Side-chain substitutions in a minibinder against RsfS

The target was the ribosomal silencing factor RsfS from a Nitrospinota bacterium. Its site was a largely hydrophobic patch of strands, helices and loops, bordered by polar and acidic residues.

Target sequence: MKKDFTPDQKKQIYACYHALMDKKAEEVLVLDLRGISSVADFFVICHGGSQRQVQAISDNVEQAFRSGGVKDYRVEGRETGTWVLMDFHDIVVHVFYHTARAFYALENLWSDARTLEGREIQAWG

Starting minibinder, 74 residues: MSIKELLEELARYKSSELAEELIEKIYEEAKKNKDPEFLKNLFELSRFAFMILFGEPVDEELIKKAEEIAEKVR

Backbone model:
């Protein structure tokens, strides 16, 4: 096992996951980039079935991180809802419209990274 | 064409076909070189190409940043 998760990491990732599931985000994947990339510690990747759903998922995720005390974060692409990028510093959340995700599988850039799926994350809550 | 050449052509012509070509080339190169900074730069270029492919607004500042990053990935 590469690295354990800190309590704060588990709390943030779980809150993010819950916000995604609340709006029925699909194919949620957490990519552990620690020690592999300086872009972030984690990427959270998912998609929605419509651009409006992508926007709703993104809004809910943003609220979850704000409620957790995260400040000065960056959101890109919300207006179109095709690929919303939300940079919460240690965690970057990517919400794709489903066709955009099928075309550009972002996780393939870091093929050596560990991925976590919802079952493990759900156990943290 | 190199990633740099594709990026320069894409920035000039903003064609969807060039954006697709650049994204495909980025995936090819990501398989060959796992250096963290190289992959970070490829990620940023893929975001730029993606924005053009799906018709998102791209201003002069974004183009300049993409060109600077492309110089790094040769």
């Amino acid at each position: 096992m590469k690295k354990d998760f800190t309590p704060d990491q588990k709390k943030q990732i779980y809150a993010c996951y819950h916000a995604l599931m609340d709006k029925k985000a699909e194919e949620v994947l957490v990519l552990d980039l620690r020690g592999i990339s300086s872009v972030a510690d984690f990427f959270v990747i998912c998609h929605g079935g419509s651009q409006r759903q992508v926007q709703a998922i993104s809004d809910n995720v943003e609220q979850a991180f704000r409620s957790g005390g995260v400040k000065d974060y960056r959101v890109e692409g919300r207006e179109t809802g095709t690929w919303v990028l939300m940079d919460f510093h240690d965690i970057v959340v990517h919400v794709f419209y489903h066709t955009a995700r099928a075309f550009y599988a972002l996780e393939n850039l870091w093929s050596d990274a560990r991925t976590l799926e919802g079952r493990e994350i759900q156990a943290w809550g | 064409m190199s990633i740099k050449e594709l990026l320069e052509e894409l920035a000039r012509y903003k064609s969807s076909e060039l954006a697709e070509e650049l994204i495909e080339k980025i995936y090819e190169e990501a398989k060959k070189n796992k250096d963290p900074e190289f992959l970070k730069n490829l990620f940023e270029l893929s975001r730029f190409a993606f924005m053009i492919l799906f018709g998102e607004p791209v201003d002069e500042e974004l183009i300049k940043k993409a060109e600077e990053i492309a110089e790094k990935v040769r």

All structures and changes in binding were predicted, not measured. In the starting model, binder helix 3 laid Phe43, Arg47 and Phe50 around target Trp83, while helix 2 rested against target Phe103 and Tyr104. Each design was made from the best so far, called the baseline, and compared with it.

The E37Y design was predicted to be detrimental. Glu37, in binder helix 3, had only grazed target Ser38. The tyrosine lay against target Arg74, Glu76 and Leu85 and hydrogen-bonded to Asp87, but with the binder in a different pose. New contacts need not help when they come with a rearranged interface.

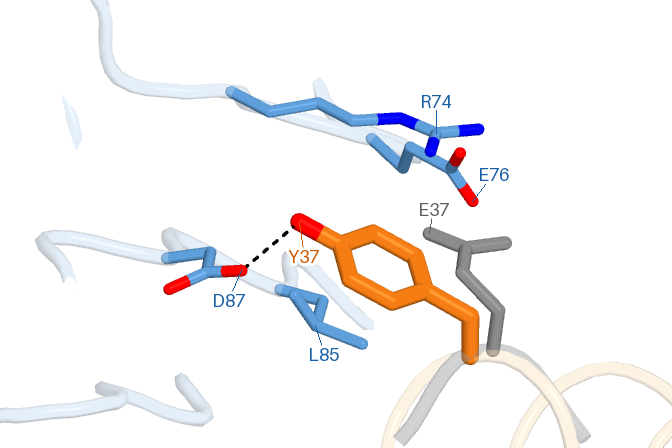
E37Y near target Arg74, Glu76, Leu85 and Asp87, with the old binder laid onto the new pose, the old side chain gray, the new one orange and target residues blue. Here and below, any dashes link polar atoms that lie close in one sampled model; the text goes by what most predictions agree on, which may be fewer bonds.

Combining S46M and R47M gave a severely impaired binder in the prediction, with no reliable pose. Binder Ser46 had hydrogen-bonded to target Tyr104, while Arg47 had formed a salt bridge with target Glu76 and a hydrogen bond to the Trp83 backbone. Methionine could not replace these polar links, though the blame could not be divided between the substitutions.

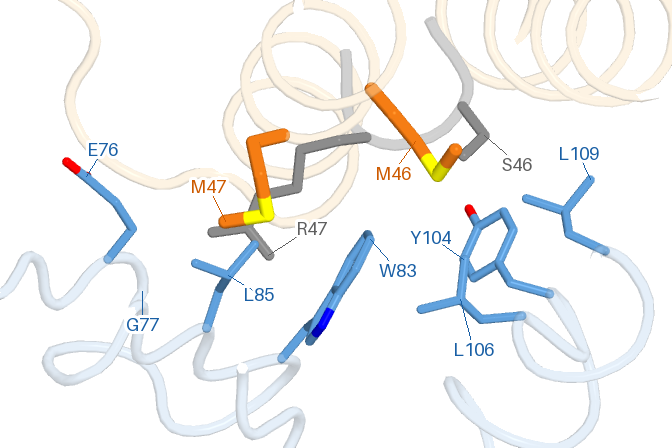
S46M and R47M near target Glu76, Trp83 and Tyr104.

The computed effect of F43I on binding was a reduction. Binder Phe43 had nestled among the target's own Phe43, Trp83, His94, Leu106, Leu109 and Trp110. Isoleucine reached only Trp83 and Leu106, suggesting that the smaller, branched side chain underfilled this aromatic pocket.

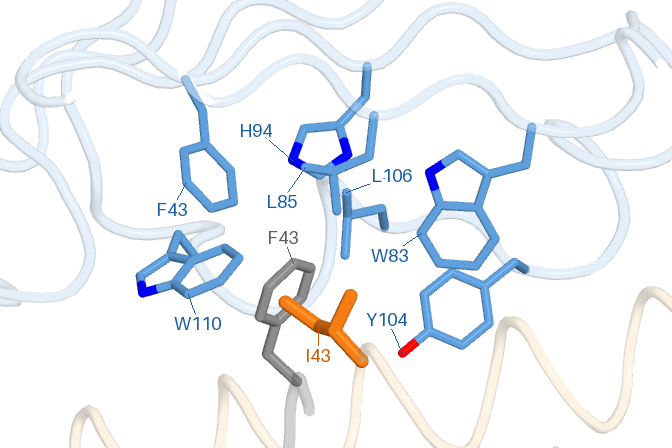
F43I among target Phe43, Trp83, His94, Leu106 and Trp110.

The A70L design was classed as strongly affinity-reducing in the model, and its placement was uncertain. Ala70, in binder helix 4, had made no lasting target contact, so the interface offered no explanation. Leucine may have crowded the binder's own fold.

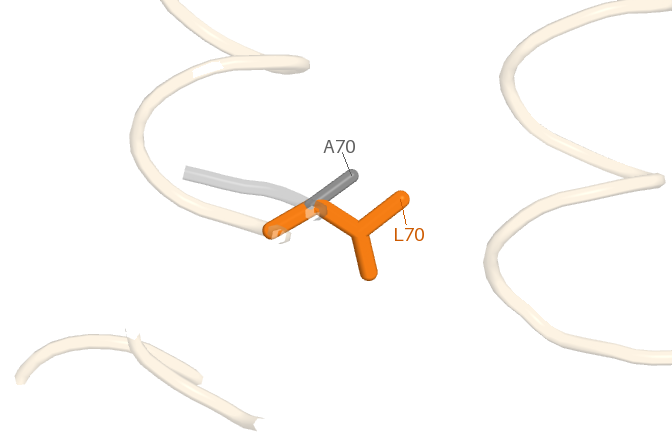
A70L laid onto the earlier design's pose, with no target residue close enough to draw.

For Y27Q, the predicted verdict was beneficial. Tyr27, in binder helix 2, had leaned on target Tyr104 and Asn108 and hydrogen-bonded to the Ala105 backbone. Glutamine bonded to the backbones of both Tyr104 and Ala105, so a slimmer polar group apparently suited this exposed stretch of main chain. This design became the baseline.

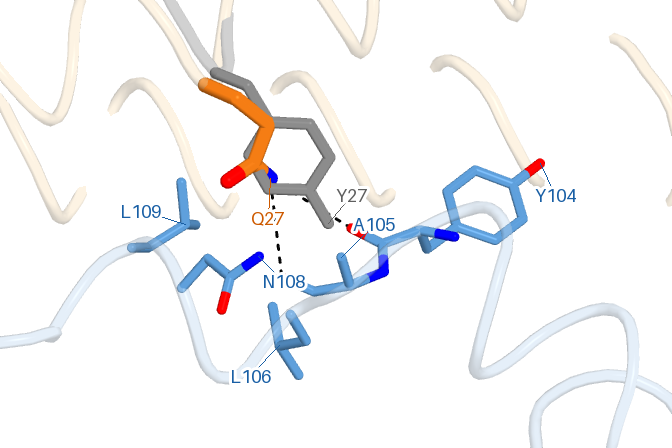
Y27Q beside target Tyr104, Ala105 and Asn108.

R47K with F50V yielded a binder predicted to be greatly impaired, without a dependable pose. Lysine kept the charge that paired with target Glu76 but lacked arginine's reach and flat, hydrogen-bonding tip. Valine lacked the ring that binder Phe50 had set against target Thr82, Trp83 and Tyr104. Either loss could have mattered.

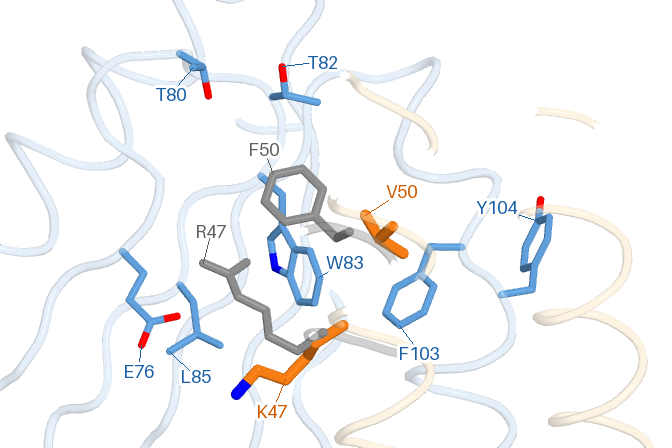
R47K and F50V near target Glu76, Thr82, Trp83 and Tyr104.

Judged against the baseline, E44R brought a large reduction in expected binding. Glu44, in binder helix 3, had lacked a regular partner. Arginine formed a salt bridge with target Glu76 but also approached the positive Arg74. The pose shifted, and hydrogen bonds to target Ala105 and Ser111 disappeared. Repulsion and displacement probably outweighed the new charge pair.

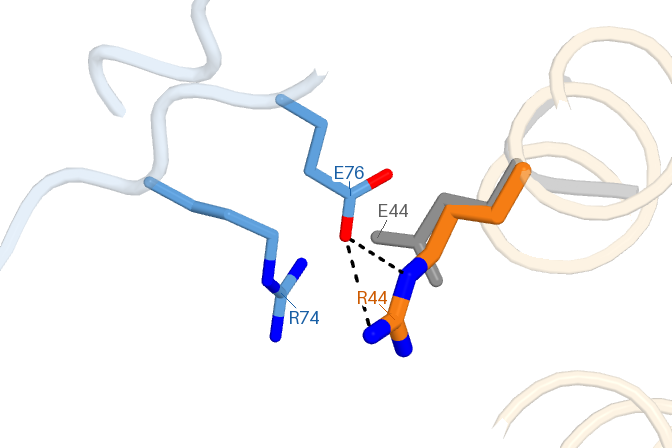
E44R near target Arg74 and Glu76, with the old binder laid onto the new pose.

S46Y was predicted to be sharply affinity-reducing. In this baseline, binder Ser46 only brushed the target. Tyrosine contacted target Trp83, Tyr104, Leu106 and Leu109 and bonded to the Tyr104 backbone, while binder Gln27 lost its bond to target Ala105. The rigid ring may have been too bulky for the space.

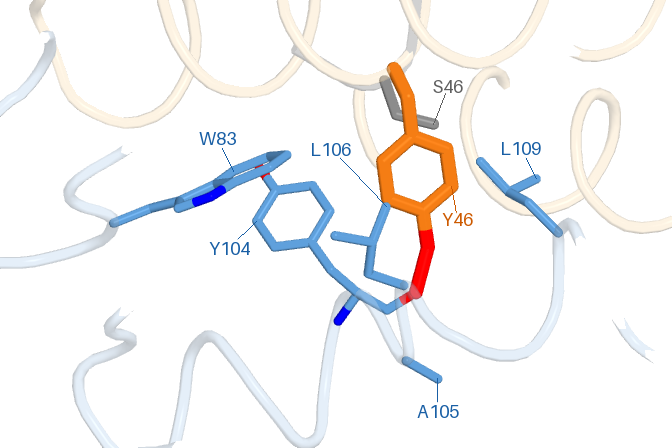
S46Y among target Trp83, Tyr104, Leu106 and Leu109.

The design with K14R, E24K and L39Q was computed to be detrimental. Binder positions 14 and 24 had no persistent target contact, while Gln39 replaced leucine's nonpolar contact with target Trp110 by a hydrogen bond. Binder Lys34 traded its bond to target Ser111 for a salt bridge with Asp112, and the bond to target Ala105 was lost. No single cause was isolated.

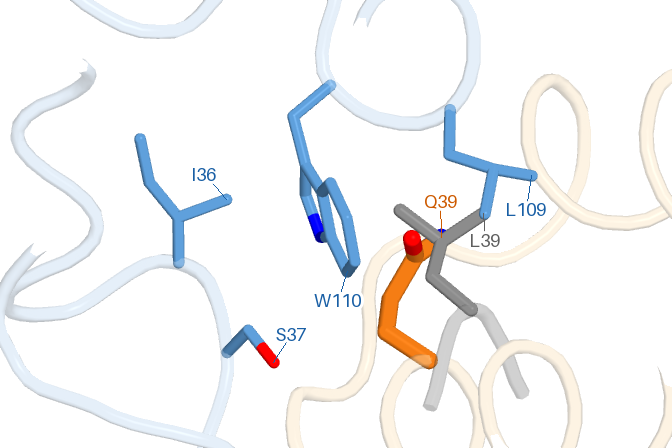
L39Q near target Ile36, Leu109 and Trp110.

Together, Q27Y, K34L and A49M produced a badly impaired binder in the model, with no settled placement. They undid the earlier glutamine gain, removed the binder loop lysine that bonded to target Ser111, and added bulk near target Tyr104. Each might have contributed.

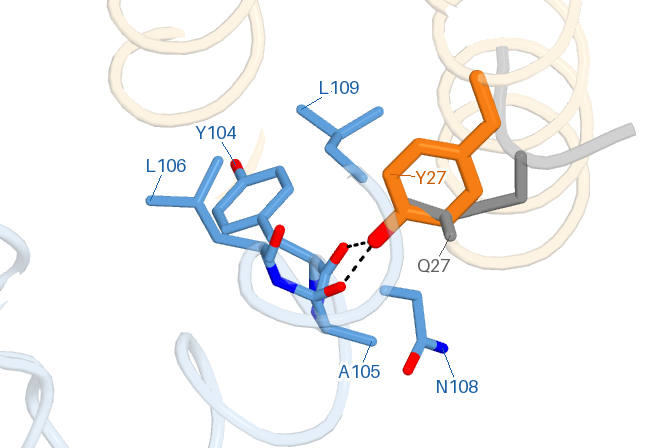
Q27Y beside target Tyr104, Ala105 and Asn108.

The predicted effect of E20A, L42M and F50W was a large drop in binding. Binder Ala20 still touched target Phe103, and Met42, like leucine, only skimmed target Leu109. Binder Trp50 gained target Ala100 and Phe103 but left Thr82, and the hydrogen bond to target Ala105 vanished. The larger ring possibly fitted less well, although it was not tested alone.

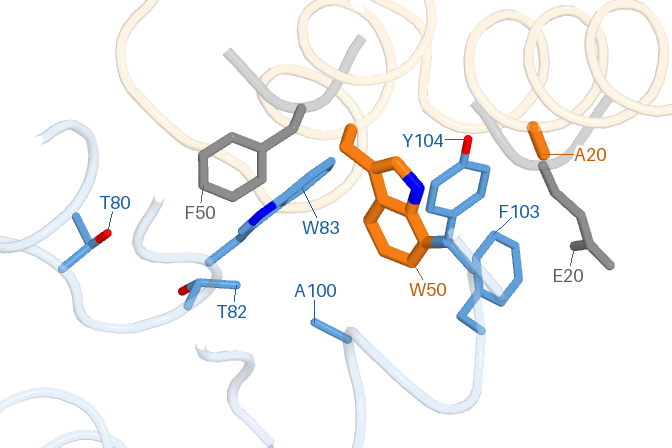
F50W and E20A near target Thr82, Trp83, Ala100 and Phe103.

The combination of L39A, F43W and F50W was classed as heavily affinity-reducing by the calculation, which found no trustworthy pose. Alanine shortened a side chain that had met target Trp110, while both tryptophans enlarged rings already resting on target Trp83. A gap, crowding or both could have been responsible.

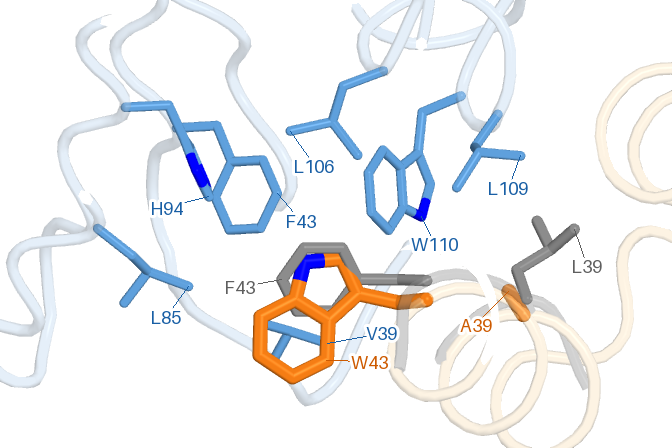
F43W and L39A laid onto the earlier design's pose, near target Val39, Phe43, His94 and Trp110.

Q27H with E56D was predicted to be beneficial. Binder His27 kept the hydrogen bond to the target's Tyr104 backbone and rested against Ala105, Asn108 and Leu109, while binder Phe43 regained contact with target Leu109. Neither acid at binder position 56 held a steady contact. Histidine's compact, polar ring was thus the likelier contributor, but this was not isolated. Both substitutions entered the baseline.

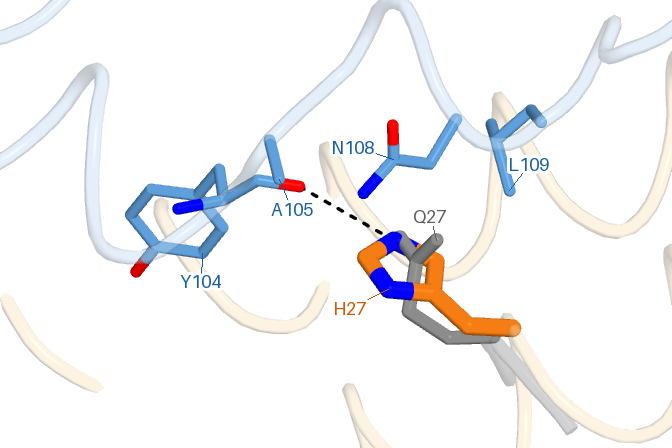
Q27H beside target Tyr104, Ala105, Asn108 and Leu109.

For L39K, R47L and F50Y, the computed verdict was a severely impaired binder that could not be placed reliably. Leucine could not maintain arginine's polar links to target Glu76 and Trp83. The other substitutions put a charge beside target Trp110 and a hydroxyl on the ring facing Trp83, perhaps adding a cost for burying polar groups.

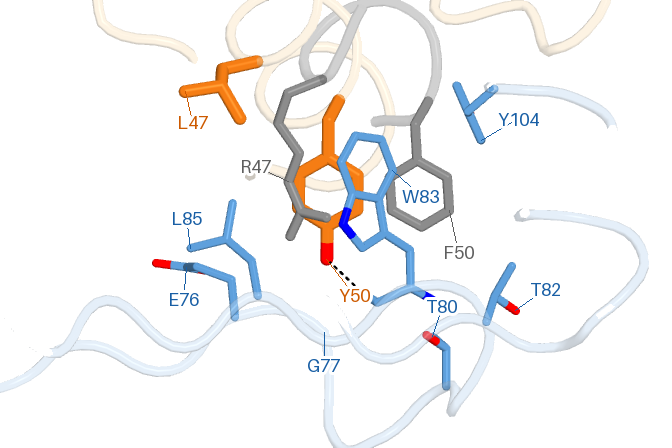
F50Y and R47L near target Glu76, Thr82, Trp83 and Tyr104.

The modelled effect of E24Y on binding was a large reduction. Neither residue at this helix 2 position engaged the target consistently. Elsewhere, binder Ala19 lost target Phe103 and binder His27 lost target Ala105, while helix 3 gained contacts with target Tyr104 and Ala100. These small exchanges did not readily explain the loss.

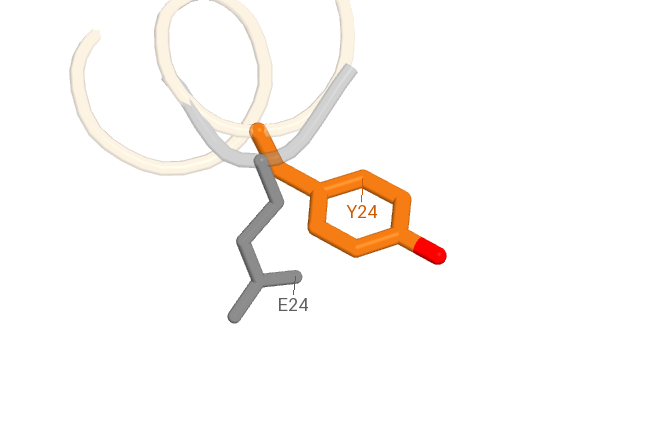
E24Y, with no target residue near enough to draw.

R47M alone was predicted to be strongly affinity-reducing and left the pose unresolved. Methionine could in principle cover target Trp83 and Leu85, but could supply neither the salt bridge to Glu76 nor the hydrogen bond to the Trp83 backbone. This pointed to arginine's polar tip as an anchor.

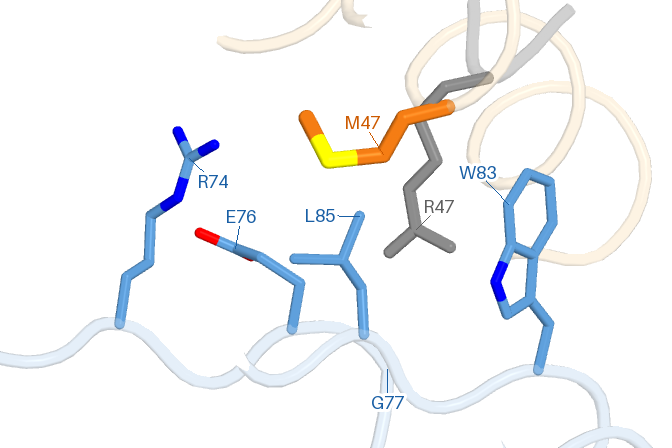
R47M near target Glu76, Trp83 and Leu85.

The F50L design was computed to be highly detrimental. Leucine retained target Trp83 and Tyr104 but exchanged Thr82 for Phe103. The binder shifted, and its Lys34 lost the bond to target Ser111. Hydrophobicity alone seemed insufficient here, and phenylalanine's flat shape probably helped seat the helix.

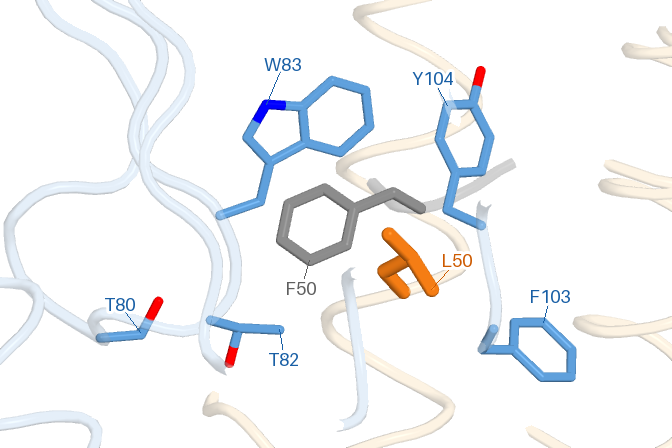
F50L among target Thr82, Trp83, Phe103 and Tyr104.

E24Y, S46M and L62K together gave an improved binder in the prediction, and all were carried forward. Where serine had hardly reached, binder Met46 lay against target Trp83, Tyr104, Leu106 and Leu109. Tyrosine had touched the same residues, so methionine's flexibility may have made the difference. Binder Tyr24 and Lys62 made no lasting target contact, and E24Y alone had fared badly. That made Met46 a plausible, though unproven, source of the gain, and its earlier failure could have reflected the accompanying R47M.

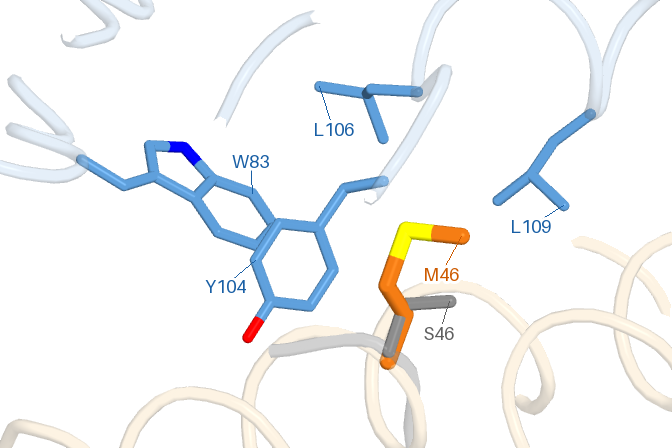
S46M among target Trp83, Tyr104, Leu106 and Leu109.

Against this baseline, H27E, R47L and F50R caused a large reduction in predicted binding, and no convincing pose emerged. The design removed the histidine ring from target Ala105 and Leu109, gave up the salt bridge to Glu76, and placed a charge where phenylalanine had met Trp83 and Tyr104. Their separate costs were unknown.

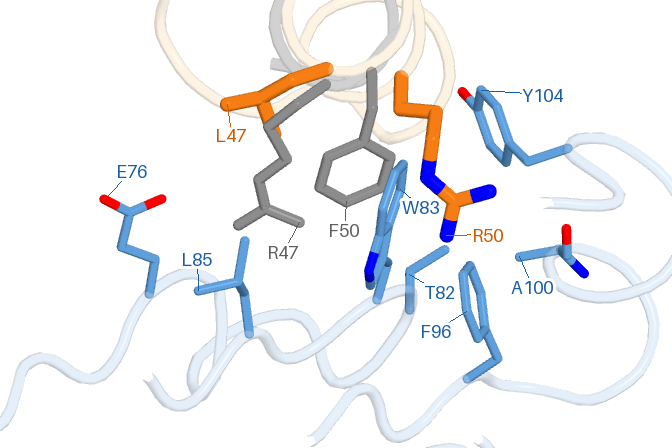
R47L and F50R laid onto the earlier design's pose, near target Glu76, Trp83 and Tyr104.

The best design overall differed from the start by E24Y, Y27H, S46M, E56D and L62K. It had a confidently modelled interface and was predicted to bind far better than the starting minibinder.

Final sequence: MSIKELLEELARYKSSELAEELIYKIHEEAKKNKDPEFLKNLFELMRFAFMILFGDPVDEEKIKKAEEIAEKVR

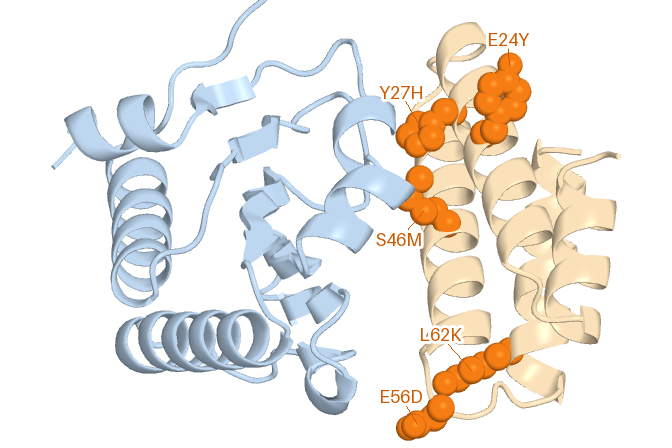
The final complex, with the target pale blue, the binder pale orange and side chains that differ from the start as orange spheres.

The predictions favored a binder whose helix 3 surrounded target Trp83 with closely fitted side chains: Phe43 in the aromatic pocket, Phe50 against target Thr82 and Tyr104, and Arg47 linking target Glu76 to the Trp83 backbone. Every design that changed any of these three fared worse. Gains came with a flexible hydrophobic methionine at binder position 46 and with glutamine or histidine at position 27, bonding to the target's backbone. At the edge, the better designs kept binder Leu39 against target Trp110 and binder Lys34 bonded to target Ser111.

The predictions disfavored aliphatic replacements for the two interface phenylalanines, combinations that enlarged them to tryptophan, tyrosine at binder position 46, and an added positive charge near target Arg74. They also counselled care with bulky residues outside the interface, and with any new contact that moved the binder off its pose.